Sequence edits to a minibinder for the glycine--tRNA ligase alpha subunit

The starting design is a 63-residue minibinder whose three helices lie against a largely helical face of the glycine--tRNA ligase alpha subunit from Pseudomonadota. Structures and outcomes here are all computed, with each edit's effect inferred from the predicted interface rather than measured.

Target: MTGEITYGLERLAMYIQGVDSVYDLVWSDGPLGKTTYGDVFHQNEVEQSTYNFEYADVDFLFTCFEQYEKEAQQLLALENPLPLPAYERILKAAHSFNLLDARKAISVTERQRYILRIRTLTKAVAEAYYASREALGFPMCNKEK

Starting design: PPSFKNLSDFAEYLFRRARRSGNGSRLVGIALLLLAAAEDDDDDDDDEEFLVALRLAAAYFSQ

Predicted complex (target, then binder):
């Protein structure tokens, strides 16, 4: 059994079960009653929060931010840039920053510098994505007619 | 071919397309990124709104 959730299947199940939130999906329906995705994921929320605020290694998080930033920059610098993988790296860098900030590991002055670095990457990815779609002639727009 | 004036115009198109698609969360995530980038150009310095926008984009893009 894997602990991995396949989001495509969950969205289909939401239509079948008539619910508006993935957490309201029935996970199992046994003799003791229904168990929803929300019931199952509560432990994950507790464990992730405990890691985030108590056990996360601050030096590891600073390293993660720098490596995700570096990788996003490298993906955008390719001859044929890969803006969507770069976007994923920015989101991971921003998450690392959020944990560092919540732990008060970043001074007020450094906080502004980190946010500026994230803003710079966000703009670069957005412009690279726009340029890549423009070069293709905005193919999704043509298919909507 | 179609064209767009700026990032905000393209983001609005992506939101409309996501509404018509039963599986459009990834498009919403991309649209939110484009809006976050466009707000940076409006001389708006609200860093907290920017960070909230990125957290929301991550939730949609990673679904």
């Amino acid at each position: 059994m894997t602990g991995e959730i396949t989001y495509g299947l969950e969205r289909l199940a939401m239509y079948i079960q008539g619910v508006d939130s993935v957490y309201d999906l029935v996970w199992s329906d046994g003799p003791l009653g229904k168990t929803t995705y929300g019931d199952v994921f509560h432990q994950n929320e507790v464990e992730q929060s405990t890691y985030n605020f108590e056990y996360a290694d601050v030096d590891f998080l600073f390293t993660c931010f720098e490596q995700y930033e570096k990788e996003a920059q490298q993906l955008l610098a390719l001859e044929n840039p890969l803006p969507l993988p770069a976007y994923e790296r920015i989101l991971k860098a921003a998450h690392s920053f959020n944990l560092l900030d919540a732990r008060k590991a970043i001074s007020v002055t450094e906080r502004q510098r980190y946010i500026l670095r994230i803003r710079t990457l966000t703009k670069a990815v957005a412009e690279a994505y726009y340029a890549s779609r423009e070069a293709l002639g905005f193919p999704m727009c043509n298919k909507e007619k | 071919p179609p064209s767009f004036k700026n990032l905000s115009d393209f983001a609005e198109y992506l939101f409309r397309r996501a509404r018509r698609s039963g599986n459009g969360s990834r498009l919403v995530g991309i649209a939110l990124l484009l809006l976050a980038a466009a707000e940076d150009d409006d001389d708006d310095d609200d860093d907290e709104e920017f960070l909230v926008a990125l957290r929301l984009a991550a939730a949609y893009f990673s679904q």

The binder's first helix sets Phe10 among the target's Tyr129, Tyr130, Arg133 and Phe138, with Phe4 and Leu7 alongside. Its second helix runs through the middle, where Leu33 meets the target's Tyr87, Thr122, Val125 and Ala126, and the Gly29 backbone hydrogen bonds to that tyrosine. Its third helix lays Phe50, Leu51, Ala58 and Phe61 along a mostly hydrophobic strip stretching from the target's Ile115 to Leu84. At the rim, binder carboxylates pair with the target's Arg111, Arg119 and Lys123.

Round 1 makes A57S in the third helix, and predicted affinity goes up. The alanine only grazes the target's Tyr87, whereas the serine hydrogen bonds to it. Adding a polar partner with almost no extra bulk plausibly explains the gain, although a few contacts elsewhere slip, including binder Phe61 with target Leu84. This variant becomes the parent sequence.

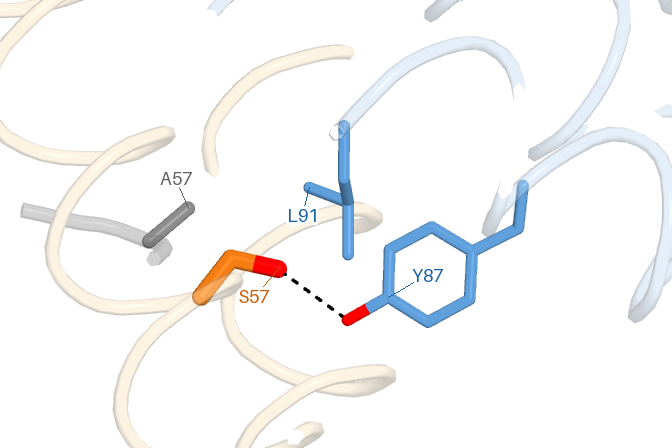
A57S near the target's Tyr87 and Leu91, with the old side chain gray, the new one orange and target residues blue. The close-ups each come from a single predicted structure, whose polar contacts are dashed; the description keeps to bonds found in a majority of the models.

Round 2 pairs D40E with L51M, and the modeled complex suggests binding is about unchanged from the parent sequence. Glu40 gives up the loop aspartate's salt bridge to the target's Arg119. Met51 keeps the leucine's contacts with the target's Phe97 and Ile115 and also reaches Ile118, as a flexible hydrophobic chain can. The effects may cancel or both be small, and neither edit is kept.

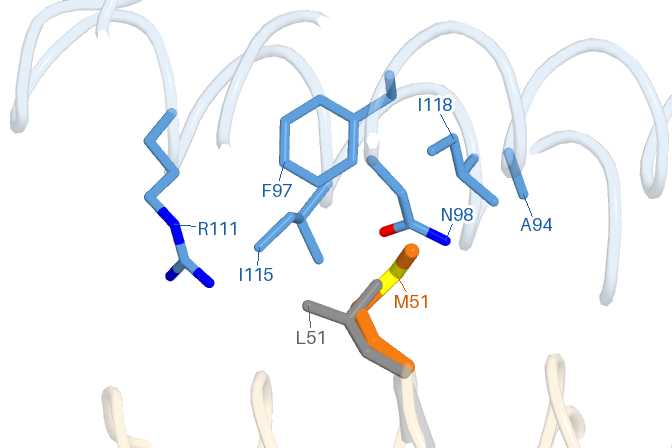
L51M among the target's Ala94, Phe97, Asn98, Arg111, Ile115 and Ile118.

Swap in I30L and L51A for round 3, and the binder is predicted to end up much weaker. No reliable placement emerges, so only the old contacts guide us. Binder Ile30 rests against the target's Leu84 and Tyr129, and leucine branches differently. Alanine at 51 would probably leave a gap beside the target's Phe97 and Ile115 that methionine still fills. Either edit could be responsible.

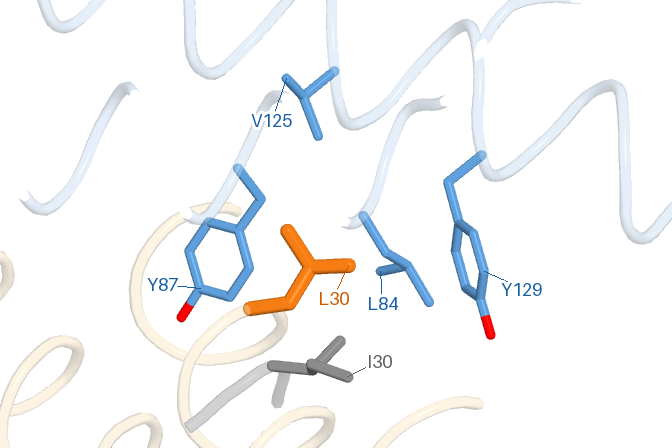
I30L beside the target's Leu84, Tyr87, Val125 and Tyr129.

Round 4 tries E48D, and in a word, the prediction is neutral. The shorter acid still forms the salt bridge from the third helix to the target's Arg111, so exact reach seems unimportant here. The parent sequence keeps glutamate.

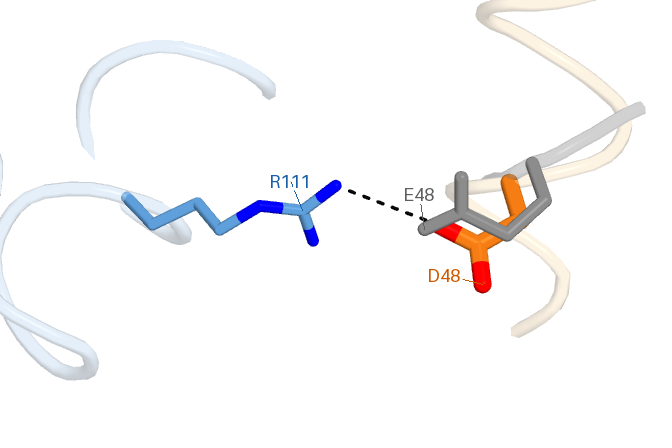
E48D next to the target's Arg111.

In round 5, A58S and F61I together push predicted binding sharply downward. Ser58 still touches the target's Leu91, but brings a hydroxyl to a greasy contact. Ile61 keeps the target's Tyr87 and trades Glu88 for Leu91. The binder shifts, and its Leu33 comes away from the target's Val125 and Ala126. That central loosening may be the real cost, though I can't assign it to one edit.

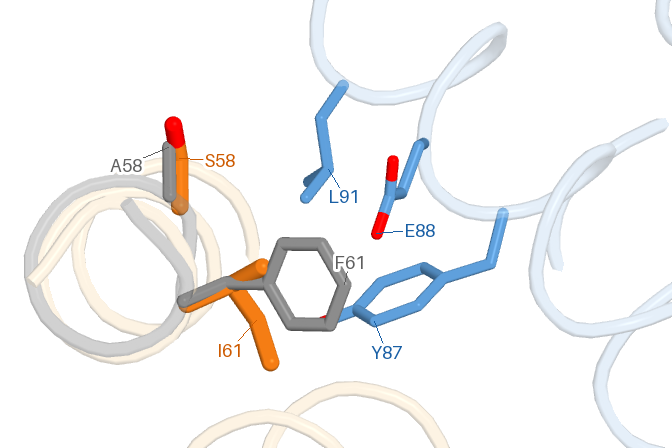
F61I and A58S with the target's Tyr87, Glu88 and Leu91.

Predicted affinity for the S3V variant of round 6 stays about the same. This serine in the binder's N-terminal loop has no lasting contact, and valine merely brushes the target's Phe138, presumably burying too little surface to matter. The edit is dropped.

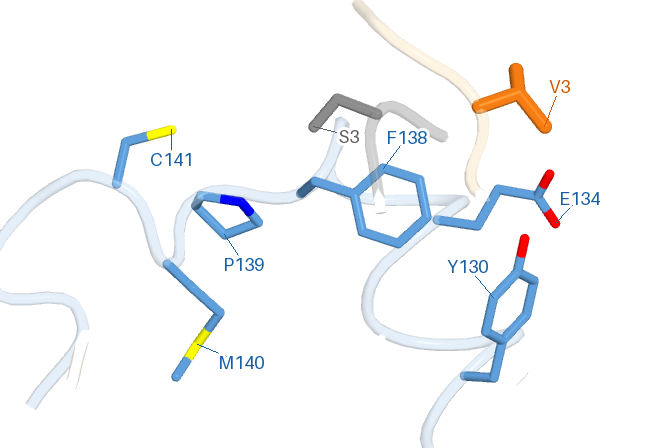
S3V near the target's Tyr130, Glu134, Phe138, Pro139, Met140 and Cys141.

Round 7 combines P1M, L7V and D45E, which the model suggests loosen binding relative to the parent sequence. Position 1 stays clear of the target, and Glu45 loses the aspartate's faint contact with target Arg119. Val7 keeps the target's Tyr130 but no longer reaches Ala126. As the binder moves, its Phe4 leaves Tyr130 and its Leu33 leaves Ala126. Shortening Leu7 is my suspect, though it isn't tested alone.

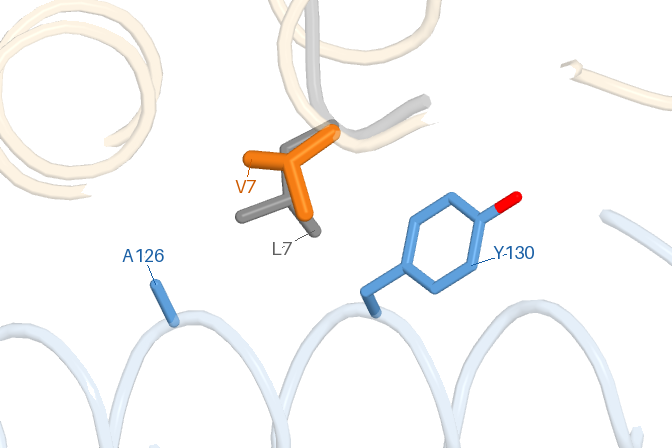
L7V beside the target's Ala126 and Tyr130.

With G29F and F50W in round 8, the expected result is a far weaker binder. The model cannot settle on an arrangement. In the parent sequence, the Gly29 backbone comes close enough to bond with the target's Tyr87, and Phe50 fits against the target's Ile118, Arg119 and Thr122. Both edits add bulk, so crowding at either site is plausible.

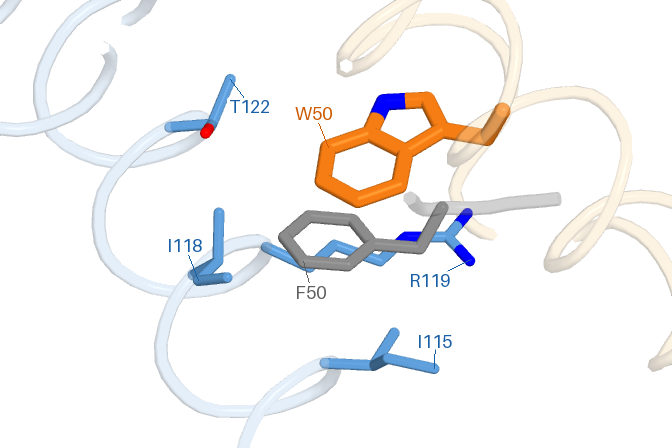
F50W against the target's Ile115, Ile118, Arg119 and Thr122.

For round 9, P2N with G29L, the prediction is much worse. Again the placement is uncertain. Binder Pro2 has no persistent contact in the parent sequence, which turns suspicion toward Gly29. Both variants with a large side chain there fare badly, suggesting that the approach to the target's Tyr87 leaves little room, although each carries a second edit.

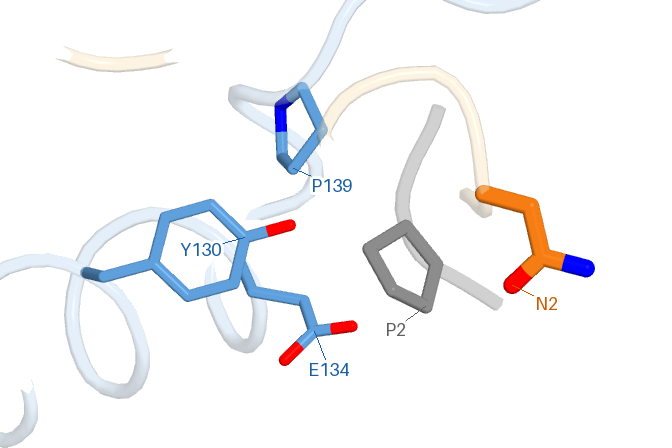
P2N near the target's Tyr130, Glu134 and Pro139, with the variant laid onto the earlier design's pose.

Round 10 brings F10I and L33V, and they drive computed binding steeply downward. Ile10 abandons the target's Tyr129, Tyr130, Arg133 and Phe138 and touches Ala126 instead. Val33 retains only the target's Thr122. The binder slides, breaking the bond from its Gly29 to target Tyr87. These smaller, beta-branched side chains probably underfill their sites, and both also suit a helix less well.

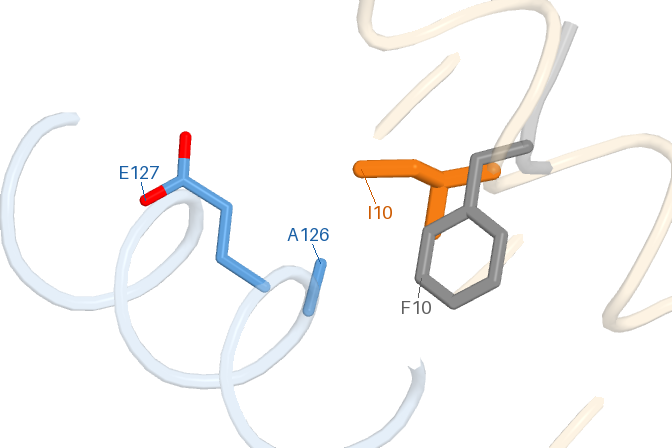
F10I near the target's Ala126 and Glu127, with the old binder laid onto the new pose.

Round 11 makes Y13F and F61S, and predicted affinity holds about level. Binder Tyr13 has no stable contact in the parent sequence, while Phe13 leans on the target's Met140 and Cys141 in a shifted pose. Ser61 loses the target's Glu88 but hydrogen bonds to Tyr87. A ring at 61 appears dispensable, unless Phe13 is compensating, so lost aromaticity alone is a poor explanation for round 5. Neither edit is kept.

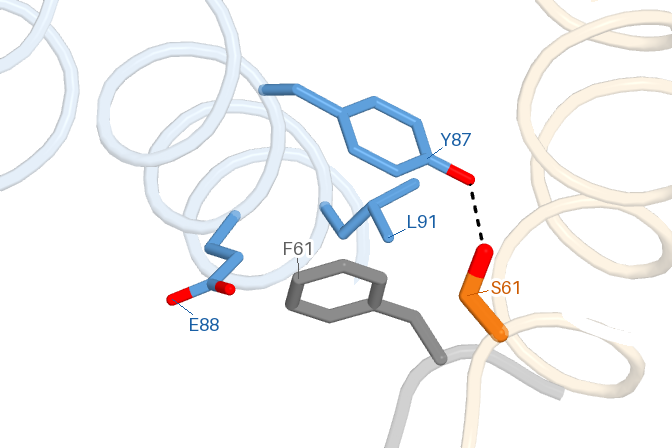
F61S with the target's Tyr87, Glu88 and Leu91.

In round 12, the modeled complex suggests that L33F with F61Y tightens binding over the parent sequence. The binder resettles, with Phe33 keeping the leucine's partners and extending to the target's Ile90. Tyr61 adds the target's Leu84 and Leu91 and hydrogen bonds to Glu88. A fuller central pocket and a hydroxyl matched to a carboxylate could both help, so the credit stays with the pair. Both join the parent sequence.

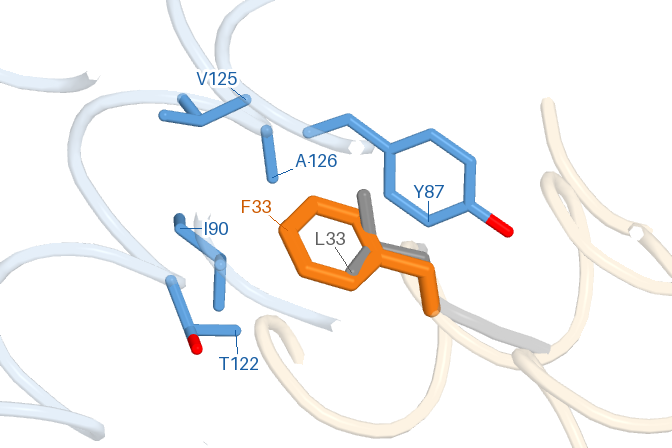
L33F among the target's Tyr87, Ile90, Thr122, Val125 and Ala126, with the old binder laid onto the new pose.

Put in F10N and A37L for round 13, and the modeled binder comes out much weaker. Small, polar Asn10 holds none of the ring's contacts, and as the binder shifts, its Phe4 lets go of the target's Tyr130 and Phe138. Leu37 adds the target's Lys123 to the alanine's contact with Thr122, though its bulk might also displace the helix. As in round 10, removing the ring at 10 accompanies a large predicted loss.

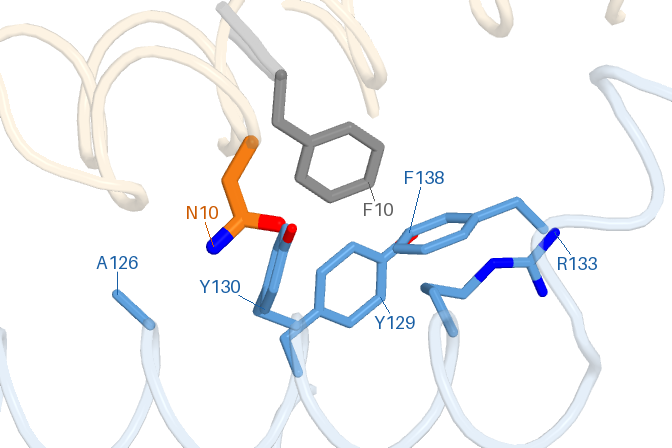
F10N beside the target's Ala126, Tyr129, Tyr130, Arg133 and Phe138.

Round 14 tries L27M and Y61N, and I'd sum up the prediction as neutral. Neither side chain at 27 engages the target consistently. In an adjusted pose, Asn61 keeps the target's Tyr87 and Leu91 but loses Leu84 and the bond to Glu88. That tolerance hints that Phe33 matters more than Tyr61 in round 12, without proving it. The parent sequence stands.

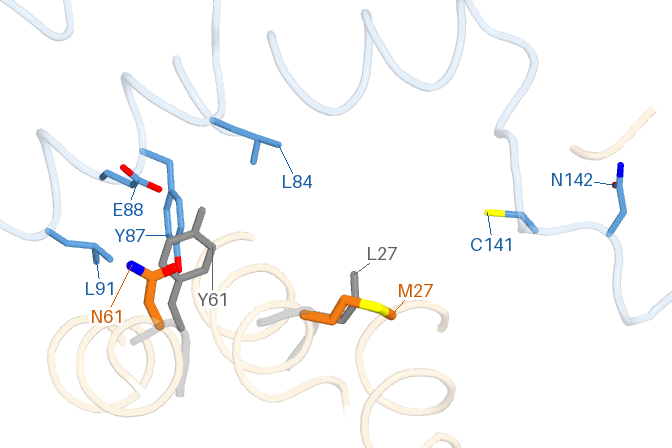
Y61N and L27M, shown with the target's Leu84, Tyr87, Glu88, Leu91, Cys141 and Asn142.

Round 15 combines F4L, L35K and E39I, which move predicted binding essentially nowhere. Leu4 loses the phenylalanine's hold on the target's Tyr130 and Phe138, and position 35 remains out of contact. The binder shifts so that the backbones of Ile39 and Asp40 hydrogen bond to the target's Arg119, while binder Asp41 forms a salt bridge with it. Gains in this loop may offset the N-terminal loss. None of these edits is retained.

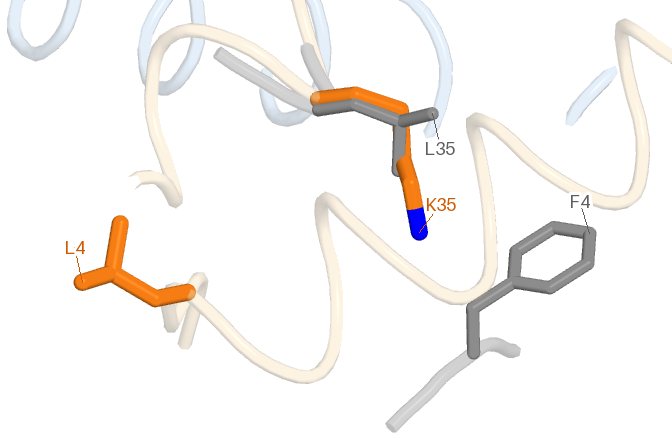
F4L and L35K, with the old binder laid onto the new pose and no target residue close enough to draw.

For R19E in round 16, predicted affinity again stays about the same. The first-helix arginine only skims the target's Tyr15, and glutamate finds no regular partner, though the binder moves. Charge seems to matter little at this peripheral position, and Arg19 stays.

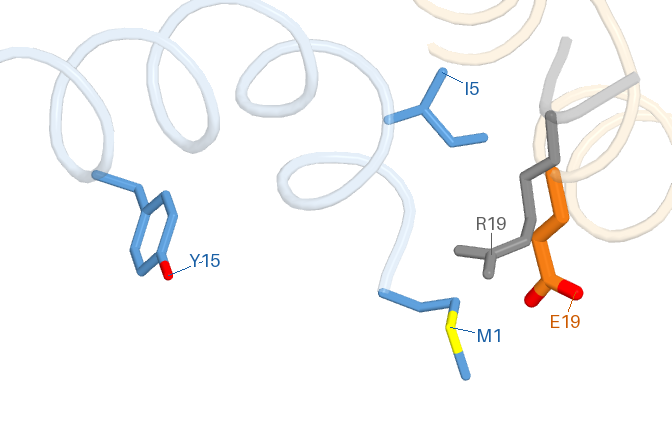
R19E near the target's Met1, Ile5 and Tyr15.

Round 17 introduces F10Y, G22P and S62N, and the model points to tighter binding than the parent sequence. Tyr10 preserves the ring's contacts with the target's Tyr129, Tyr130, Arg133 and Phe138, and binder Pro2 now meets Phe138. Pro22 and Asn62 make no sustained contact. Proline may stiffen the loop between the first two helices, but the contacts don't clearly explain the gain. All three edits are carried forward.

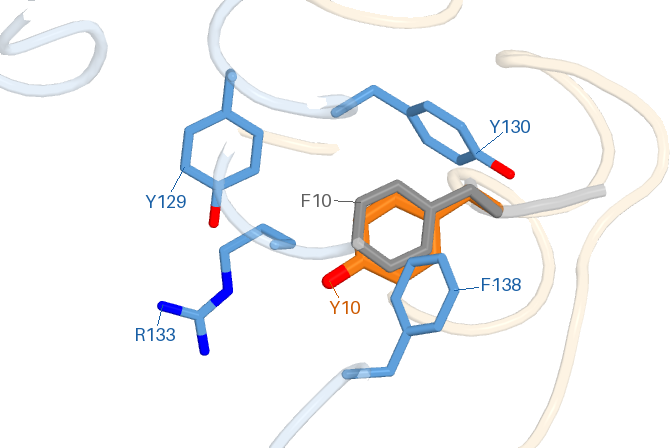
F10Y among the target's Tyr129, Tyr130, Arg133 and Phe138.

Swap in E39V for round 18, and the binder is predicted to bind much like the parent sequence. The loop glutamate has no firm partner, and valine only glances off the target's Tyr7 and Arg119. The pose changes, with binder Phe15 gaining target Tyr15 and binder Ile30 losing target Tyr87, for no apparent net benefit. The edit is not kept.

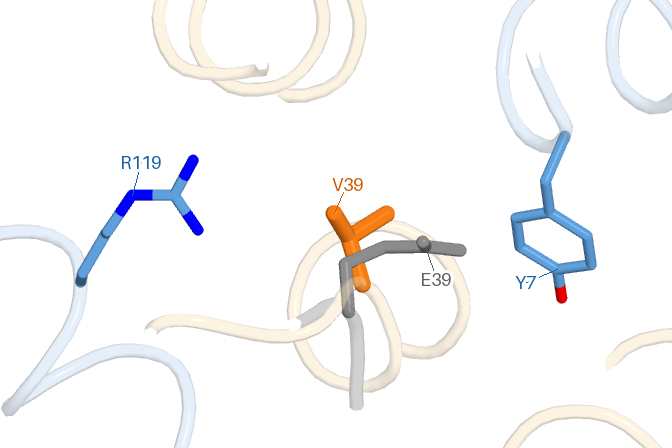
E39V near the target's Tyr7 and Arg119.

The best design is the round 17 sequence, carrying F10Y, G22P, L33F, A57S, F61Y and S62N. Its interface is confidently modeled, and its predicted binding is far better than the starting design's.

Final design: PPSFKNLSDYAEYLFRRARRSPNGSRLVGIALFLLAAAEDDDDDDDDEEFLVALRLSAAYYNQ

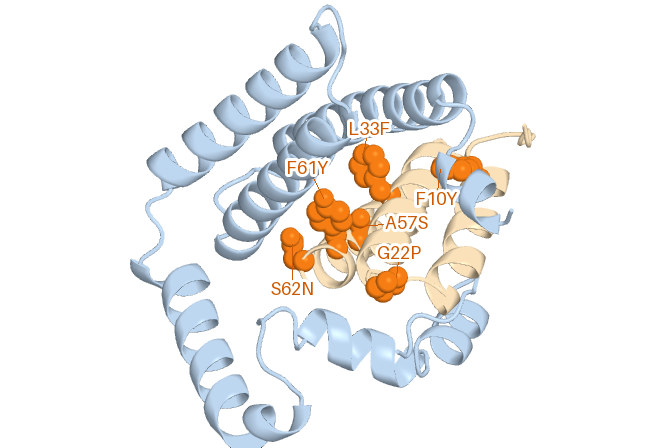
The final complex, with the target pale blue, the binder pale orange and the side chains that differ from the start as orange spheres.

For this target, the predictions favor an aromatic ring at binder position 10, against the target's Tyr129, Tyr130, Arg133 and Phe138, and a large hydrophobic residue at 33, preferably phenylalanine, between the target's Tyr87 and Ala126. Around that tyrosine they favor glycine at 29 and a hydrogen-bonding serine at 57, the only gain traced to a single edit. The binder's Leu7, Ile30, Phe50 and a leucine or methionine at 51 supply the surrounding hydrophobic contact, and either acid at 48 pairs with the target's Arg111. Position 61 accepts tyrosine or small polar residues, while 3, 19 and 39 look permissive.

The predictions argue against removing the ring at 10, shrinking 7, 33 or 51, and adding bulk at 29. They also counsel caution with leucine at 30 or 37, tryptophan at 50, and serine at 58 together with isoleucine at 61. Each of these warnings comes from combined edits, so the blame on any single position remains an inference.